The surface that this binder covers on a peptide deformylase from the Patescibacteria group has a helix at one edge, acidic strands at the other, and loops and nonpolar side chains between them. The binder is a 63-residue miniprotein. Every structure and every claim about binding here is computed, not measured.

Target sequence: MIYKILTHPNKELRKKSQKVLVAEICTPEKQKFLINMSKTMITKDGIGLAAPQIGVLKRIITIAYKDKVLVLINPILTKKSWLKEVEEEGCLSVPGVYGLVKRHHKLFVTAYNEQGKKVEFEAKGLLARIIQHEVDHLDGVLFIDKVIKITQGVMPETQ

Starting binder: MTIEERAARGELTPEEQRRAWRAAKRWYTSRGRITDPEERERVEEGYRYWLAHILAAVERAAQ

This is the structural model for those sequences.
């Protein structure tokens, strides 16, 4: 199943997402949702997706990276580097708009994976950027809130 | 079998995967700055092969 992507200025995008109960991760319902969320991300040409973008206010993100899809549930970011980088970002929820955003180069991620197991790893570069972008969605923050300069499209109306 | 057919089956070679991933990275981080139409088309093509390859993997995991 391919979910509809909610677009700015839809107010659901501005709500804080709630933690997932770890015991629920391996239920058939949640497993089906995670697969469909991953398919939605890829079919819609995204390399990252957060559950609020499909109307589900849960702390779940997916990332297409290298040879697989990463599923991170209840992600917590720590040890953010002083070094930051400015690169272009876009968002499925803000179609046609791209802009430069400053992000931490490196950080540490703690989360649960799609098998309900705790994962911990260091992310840097593009991966760190995507993770920061998607975690912002879980707190109702869109990349246009942080854009330094629009590189394509027009800054949309805020609500 | 063409690269397009291999991508659709999730069967890109390791070298093909590296090239497609490199194109995907550029497409997502820099596509607004690719001004040469031919270069843009090549990068987008590599991105599409990468997407098809990843989608096939997700679909297999869903069985």
């Amino acid at each position: 199943m391919i979910y509809k992507i909610l677009t700015h200025p839809n107010k659901e995008l501005r709500k804080k997402s709630q933690k997932v109960l770890v015991a629920e991760i391996c239920t058939p319902e949640k497993q089906k949702f995670l697969i469909n969320m991953s398919k939605t991300m890829i079919t819609k040409d995204g390399i990252g997706l957060a559950a609020p973008q499909i109307g589900v206010l849960k702390r779940i993100i997916t990332i297409a990276y290298k040879d697989k899809v990463l599923v991170l549930i209840n992600p917590i970011l720590t040890k953010k580097s002083w070094l930051k980088e400015v690169e272009e970002e876009g968002c499925l929820s803000v179609p046609g708009v791209y802009g430069l955003v400053k992000r931490h180069h490196k950080l540490f991620v703690t989360a649960y994976n799609e098998q309900g197991k705790k994962v911990e790893f260091e992310a840097k570069g593009l991966l760190a950027r995507i993770i920061q972008h998607e975690v912002d969605h879980l707190d109702g923050v869109l990349f246009i809130d942080k854009v330094i300069k629009i590189t394509q499209g027009v800054m949309p109306e805020t609500q | 079998m063409t690269i397009e057919e291999r991508a659709a089956r999730g069967e890109l070679t390791p070298e093909e995967q590296r090239r497609a991933w490199r194109a995907a990275k550029r497409w997502y981080t820099s596509r607004g700055r690719i001004t040469d139409p031919e270069e843009r088309e090549r990068v987008e093509e590599g991105y599409r092969y990468w997407l098809a390859h990843i989608l096939a993997a997700v679909e297999r995991a869903a069985q």

The binder meets the target with its second and third helices and the loop joining them. Each mutant is made from the template, the best design up to that point, and compared with it.

## Mutant 1

Binder Lys25 rests against target Leu126, Tyr28 hydrogen-bonds to the target backbone from Asp45 to Ile47, and Tyr47 bonds to the backbone of Asp45. What does K25Q/Y28R/Y47I do?

Prediction: The mutant ranks far lower, and the model cannot place it reliably. Losing both tyrosine hydroxyls may loosen the hold on that target loop, but no single mutation can be blamed.

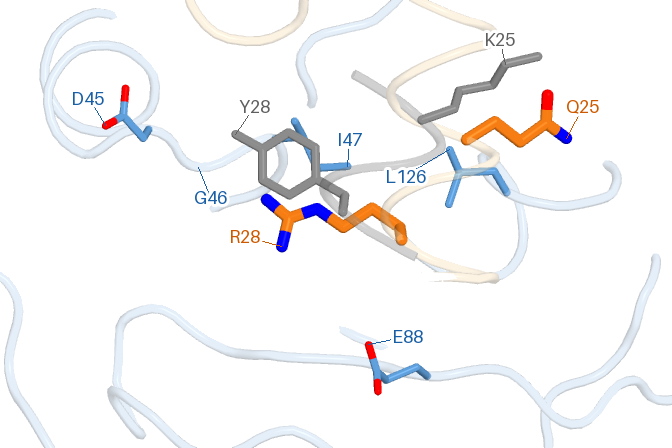
Y28R and K25Q near target Asp45, Gly46, Ile47 and Leu126, with old side chains gray, new ones orange and target residues blue. In every panel, a dashed line is a polar contact in that particular model; some don't hold up in repeat predictions, and the text doesn't count them.

## Mutant 2

Binder Arg31 bonds through its backbone to target Glu88 and also bonds to and leans on Tyr98, while Tyr47 holds target Asp45. How does R31E/Y47L fare?

Prediction: By the model, it is far less likely to bind. No dependable pose emerges, though a new carboxylate beside target Glu87 and Glu88 plausibly causes repulsion.

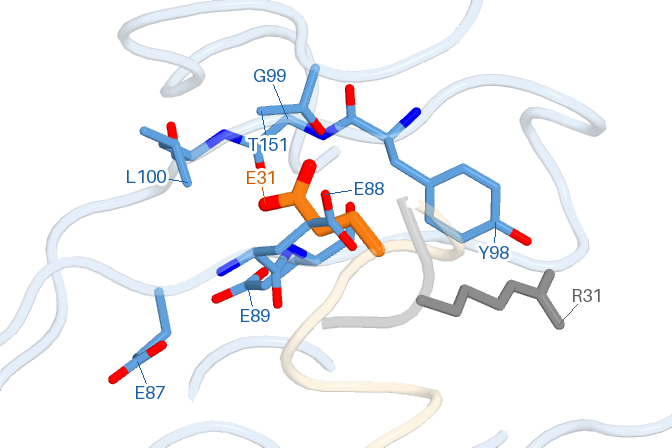
R31E, laid onto the template's pose, near target Glu87, Glu88 and Tyr98.

## Mutant 3

Binder Ile54 and Leu55 both touch target Ile42, and Ile54 also reaches Asp67. Does exchanging these isomers, I54L/L55I, matter?

Prediction: The exchange is predicted to impair binding. Both residues still meet Ile42, but Leu54 trades Asp67 for target Ala64, Lys68 and Val69, and binder Val58 loses target Lys39. Different branching may shift how the helix sits.

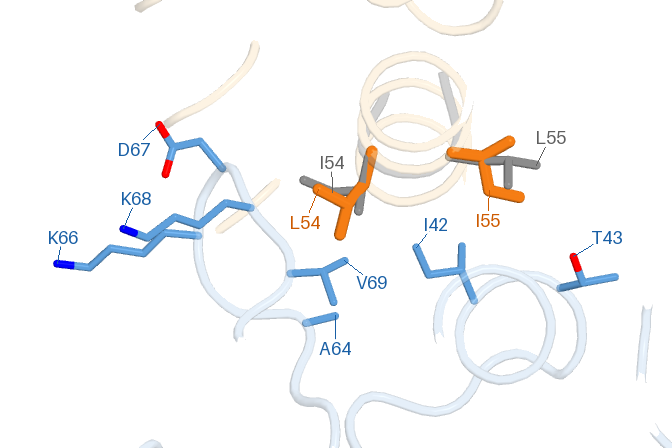
I54L and L55I with target Ile42, Ala64, Lys68 and Val69.

## Mutant 4

Binder Gln17 grazes target Asp67, and Ile54 lies against Ile42 and Asp67. What follows from Q17H/I54Q?

Prediction: The rank is about the same, so the template stays. His17 bonds to the target backbone at Lys66, and Gln54 at Lys66 and Lys68. These gains may offset Gln54's departure from Ile42 and binder Tyr28's lost bonds to target Asp45 and Gly46.

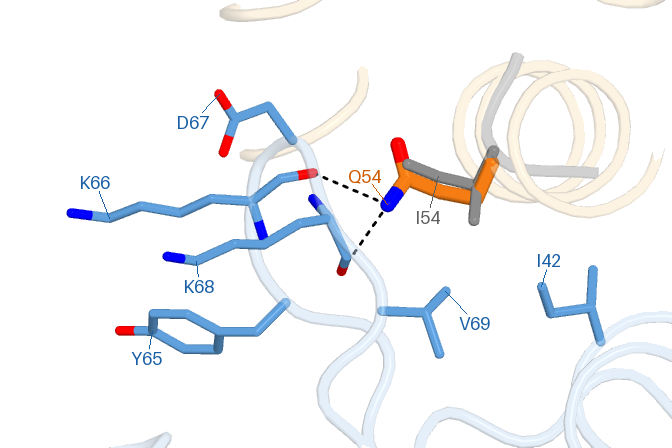
I54Q beside target Ile42, Lys66, Asp67 and Lys68.

## Mutant 5

The backbone of binder Gly32 bonds to target Glu88, and Ile54 meets target Ile42 and Asp67. Where does G32Q/I54K rank?

Prediction: It ranks far lower, with its placement uncertain. Lys54 may be unwelcome near target Lys66 and Lys68, or glutamine may suit the binder's loop poorly.

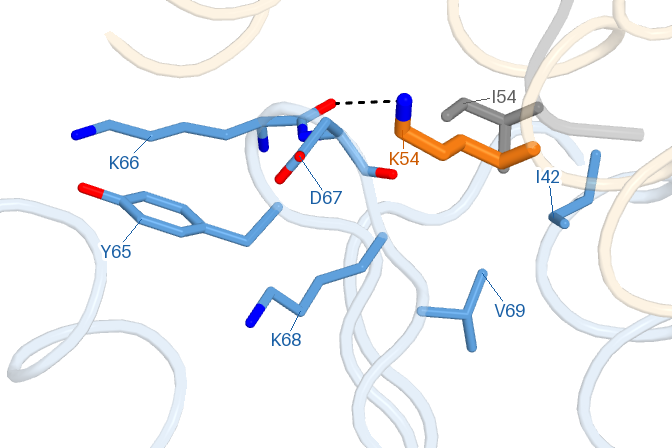
I54K near target Ile42, Lys66, Asp67 and Lys68.

## Mutant 6

Binder Thr29 brushes target Glu87, Glu88 and Leu126, Glu59 brushes Lys39, and Ala62 sits on Ile35. What comes of T29S/E59S/A62E?

Prediction: The mutant is about as likely to bind, by the model, and is not kept. Glu62 retains Ile35 and forms a salt bridge with target Lys39, while binder Tyr28 shifts from target Asp45 and Gly46 toward Leu126 and Ile130. An exposed salt bridge may add little, since water competes for both charges.

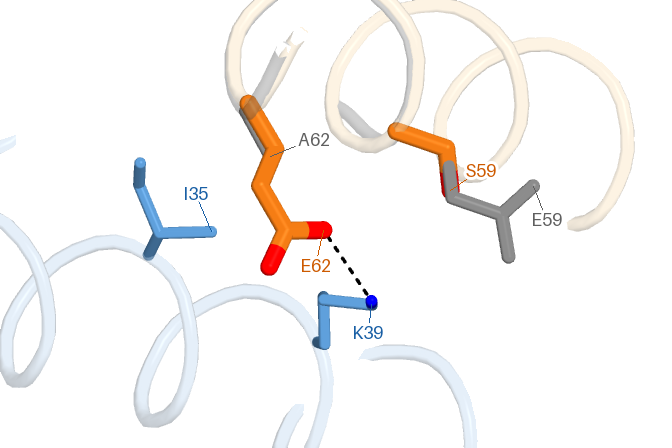
A62E and E59S facing target Ile35 and Lys39.

## Mutant 7

Binder Trp21 lies against target Tyr65, Lys66 and Leu126, whereas Ala57 has no lasting contact. What is the effect of W21F/A57R?

Prediction: The pair is predicted to improve binding and becomes the template. Phe21 keeps Tyr65 and Lys66, and Arg57 bonds to the backbone of target Asp67. Binder Tyr28 again leaves Asp45 and Gly46 for Leu126 and Ile130. The smaller ring, the new bond or both could be responsible.

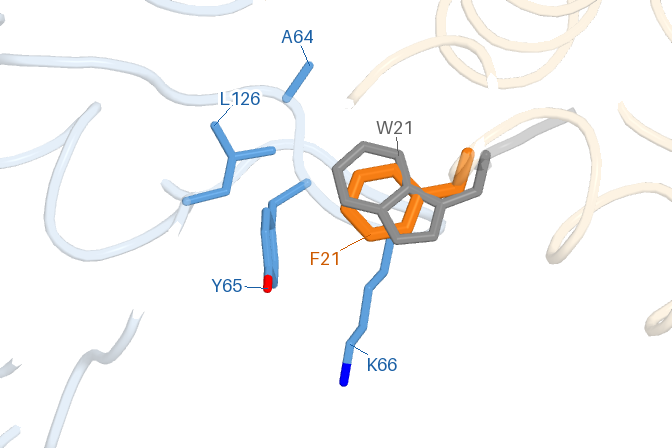
W21F against target Ala64, Tyr65, Lys66 and Leu126.

## Mutant 8

Binder Phe21 now touches target Tyr65 and Lys66, and Leu55 touches Lys39 and Ile42. How does the model judge F21L/L55S?

Prediction: Binding is predicted to be greatly impaired, and no pose can be trusted. Both mutations remove nonpolar surface, probably weakening the fit along both helices.

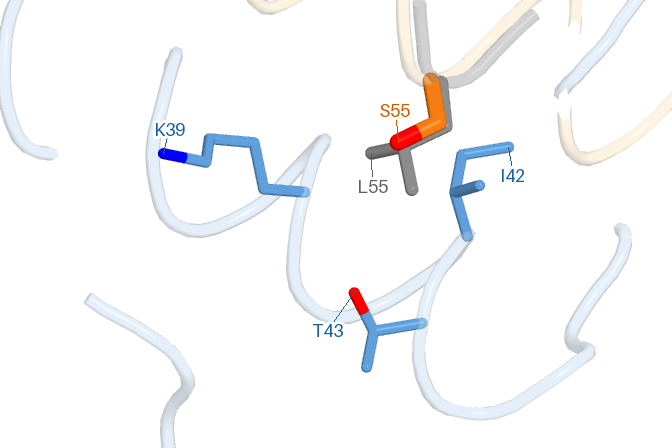
L55S near target Lys39, Ile42 and Thr43.

## Mutant 9

Binder Thr2 is clear of the target, Ser30 grazes target Glu88, and Gly32 bonds to Glu88 through its backbone. What about T2S/S30Q/G32S?

Prediction: This mutant ranks higher, and all three mutations are carried forward. Ser32 keeps the backbone bond and adds a side-chain bond to Glu88. Gln30 makes only glancing contact and Ser2 has no lasting one, so the new bond is the likeliest explanation, though it is not tested alone.

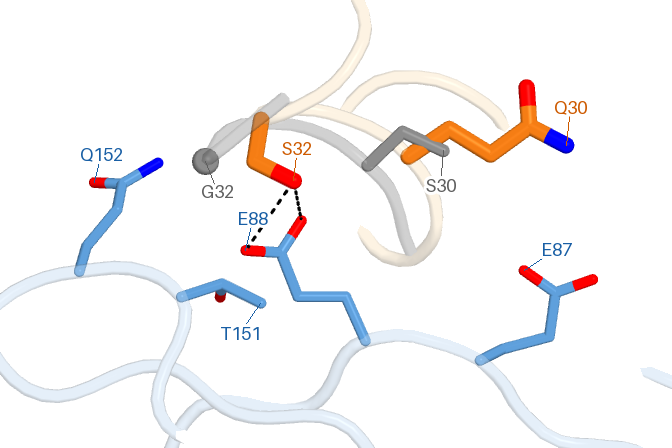
G32S and S30Q beside target Glu87, Glu88, Thr151 and Gln152.

## Mutant 10

Binder Tyr28 covers target Ile47 and Leu126, Arg31 holds Glu88 and Tyr98, and Ile54 meets Ile42, Asp67 and Lys68. What happens with Y28A/R31K/I54M?

Prediction: The rank hardly moves, and the template stands. Lys31 reproduces the arginine's contacts, Met54 exchanges Ile42 for target Ala64, and Ala28 only skims the surface. Binder Arg57 also loses its bond to Asp67. The contacts do not explain why removing the ring costs so little.

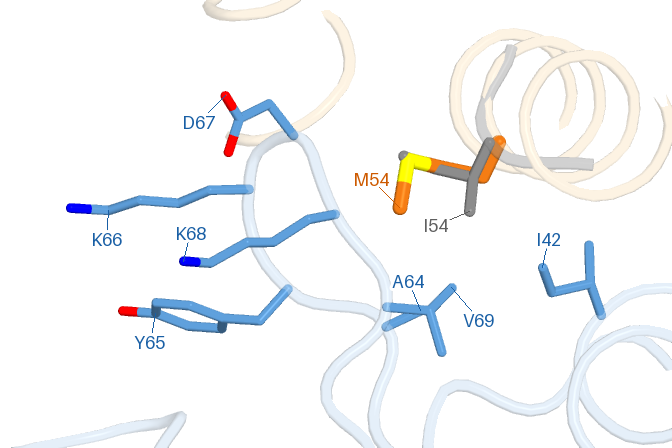
I54M among target Ile42, Ala64, Asp67 and Lys68.

## Mutant 11

Binder Thr29 shares a backbone hydrogen bond with target Glu88, and Leu55 rests on Lys39 and Ile42. Which way does T29R/L55K go?

Prediction: The model finds it less likely to bind. Arg29 keeps the backbone bond and gains a salt bridge with target Glu87, but Lys55 loses Lys39, and binder Trp50, Ile54 and Ala62 each shed contact. Repulsion between Lys55 and target Lys39 may unsettle the third helix.

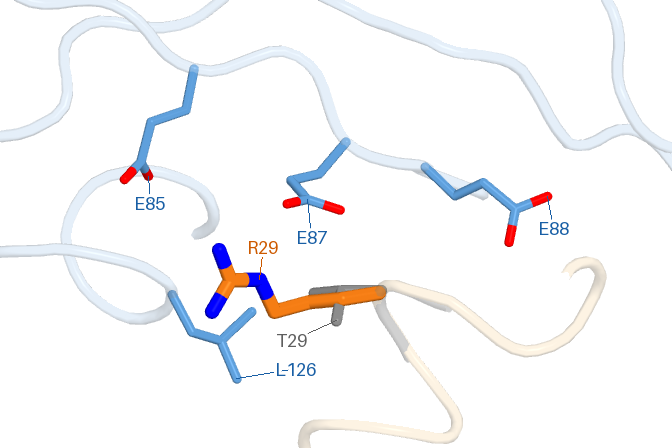
T29R near target Glu87, Glu88 and Leu126.

## Mutant 12

Binder Arg31 engages target Glu88 and Tyr98, while Tyr47 bonds to the backbone of Asp45 and touches Ile47. How does R31E/Y47F compare?

Prediction: It ranks lower. Glu31 retains only a hydrogen bond to Tyr98, and Phe47 touches Asp45 but has no hydroxyl to bond with. Both mutants containing R31E lose ground, consistent with charge repulsion, although both also alter binder position 47.

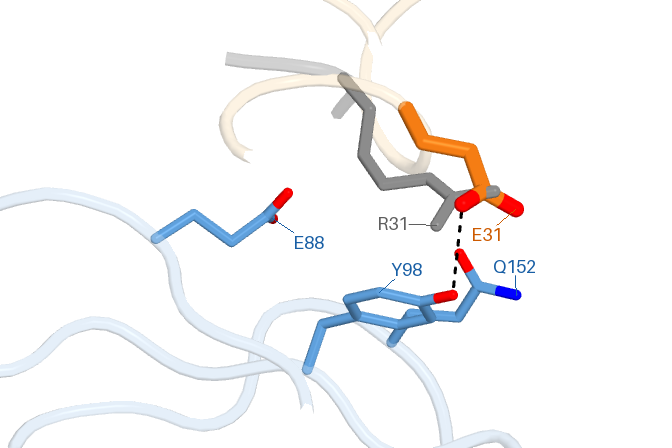
R31E with target Glu88, Tyr98 and Gln152.

## Mutant 13

Binder Glu44 has no lasting target contact, and Tyr47 still engages target Asp45 and Ile47. What does E44K/Y47A bring?

Prediction: The mutant is far more likely to bind, by the model, and becomes the template. Neither new residue holds steady contact with the target. Instead, binder Tyr28 leaves target Leu126 and regains its bond to the Asp45 backbone, while Phe21 reaches Leu126.

Alanine may free space that isoleucine, leucine and phenylalanine at position 47 would still occupy. Lys44 could also help by making the binder more positive near an acidic surface, and the two effects cannot be separated.

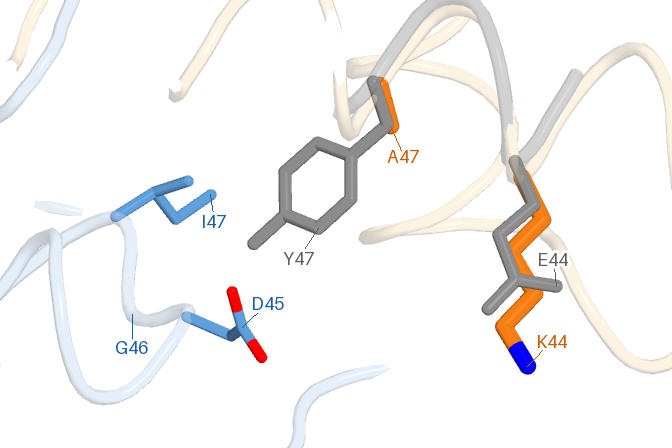
Y47A and E44K near target Asp45, Gly46 and Ile47.

## Mutant 14

Binder Ser32 bonds to target Glu88, and Val58 touches Val69. What results from S32H/V58W?

Prediction: These mutations are predicted to impair binding. His32 keeps the bonds to Glu88, and Trp58 spreads over target Ile35, Ser38, Val69, Val71 and Glu114. Yet binder Ile54 loses target Ile42, so the large ring may prop the helix away. More contact need not mean a better fit.

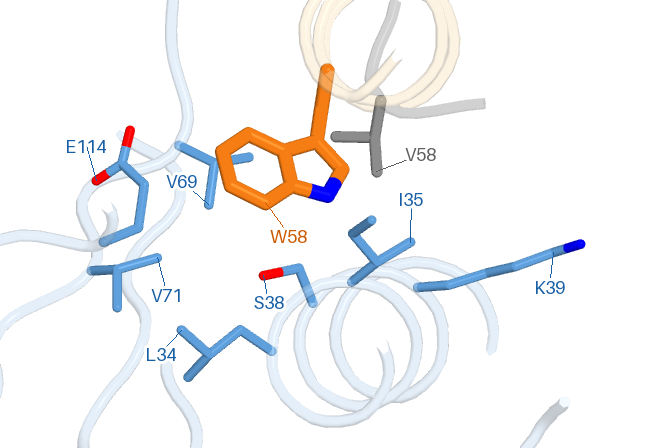
V58W among target Ile35, Ser38, Val69, Val71 and Glu114.

## Mutant 15

Binder Tyr28 bonds to the backbone of target Asp45 and leans on Ile47, and Ala62 meets Ile35. Where does Y28R/A62L land?

Prediction: It ranks far below the template. Arg28 keeps those contacts and adds a salt bridge with Asp45, and Leu62 adds target Lys39, but binder Ile54 loses target Lys68 and Leu55 loses Lys39. The contacts hardly explain so large a drop. Since alanine at 28 was tolerated in an earlier template, the cost may lie in accommodating arginine, or in Leu62, rather than in losing the ring.

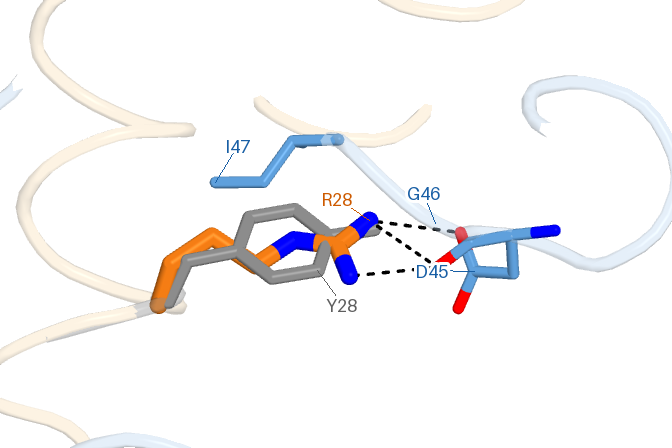
Y28R against target Asp45, Gly46 and Ile47.

## Mutant 16

Binder Phe21 touches target Tyr65, Lys66 and Leu126, while Arg57 now only grazes Asp67. What does the model make of F21Y/R57V?

Prediction: Binding becomes less likely, by the model. Tyr21 keeps Tyr65 and Lys66 but loses Leu126, and Val57 has no lasting contact. The added hydroxyl finds no bonding partner on the target, and valine's weak preference for helices may also count.

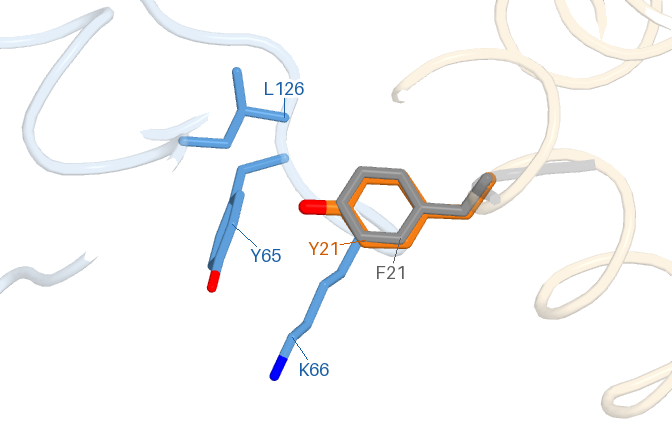
F21Y beside target Tyr65, Lys66 and Leu126.

## Mutant 17

With binder Phe21 on those same residues and Ala62 on target Ile35, how does F21Y/A62K do?

Prediction: The mutant ranks lower. This time Tyr21 keeps Leu126, so losing that contact cannot explain both results, whereas an unpartnered hydroxyl could. Lys62 still touches Ile35 but brings a like charge close to target Lys39, another possible cost.

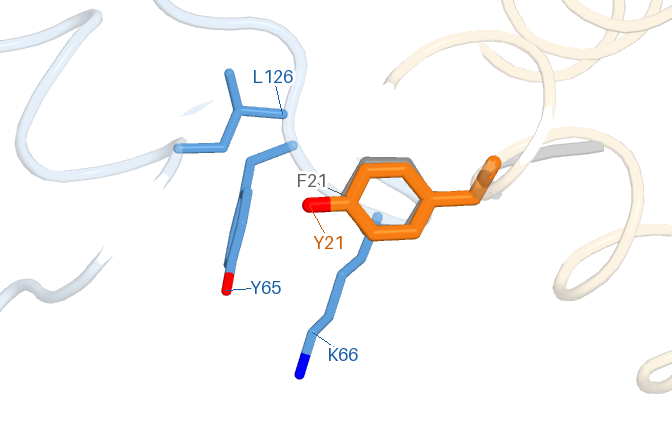
F21Y with target Tyr65, Lys66 and Leu126.

## What the target wants

The best design is mutant 13, which carries T2S/W21F/S30Q/G32S/E44K/Y47A/A57R. It ranks far higher than the starting binder, and its predicted interface is confident.

Final binder: MSIEERAARGELTPEEQRRAFRAAKRWYTQRSRITDPEERERVKEGARYWLAHILARVERAAQ

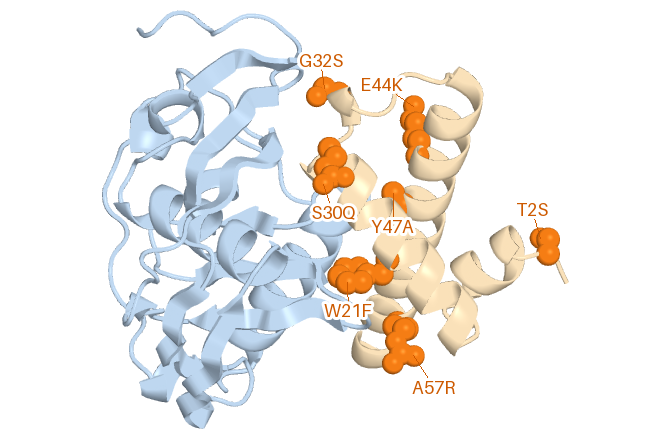
The final complex, with the target pale blue, the binder pale orange and side chains that differ from the start shown as orange spheres.

The predictions favor a largely nonpolar center. Binder Phe21 and the never-mutated Trp50 flank target Tyr65 and Lys66, while Leu51, Ile54 and Leu55 cover target Ile42. Phenylalanine is preferred at 21 and leucine at 55. Position 54 is more flexible, with glutamine and methionine appearing in mutants of unchanged rank. Compact Val58 and Ala62 suit target Val69 and Ile35.

At the acidic edge, the model favors hydrogen bonds and positive charge: backbone bonds from binder positions 29, 31 and 32 to target Glu88, a small hydroxyl at 32, arginine or lysine at 31 against target Tyr98, and Arg33 paired with target Glu87. Near target Asp45, it favors binder Tyr28 with a small neighbor at 47, accompanied by Lys44.

The predictions argue against glutamate at binder position 31, arginine at 28, tyrosine at 21, great bulk at 58, and lysine at 54, 55 or 62, close to the target's own lysines. Each was tested alongside other mutations, so these warnings are inferences. Extra salt bridges and broader contact do not reliably raise the rank, and the model appears to favor side chains that let the rest of the interface stay seated.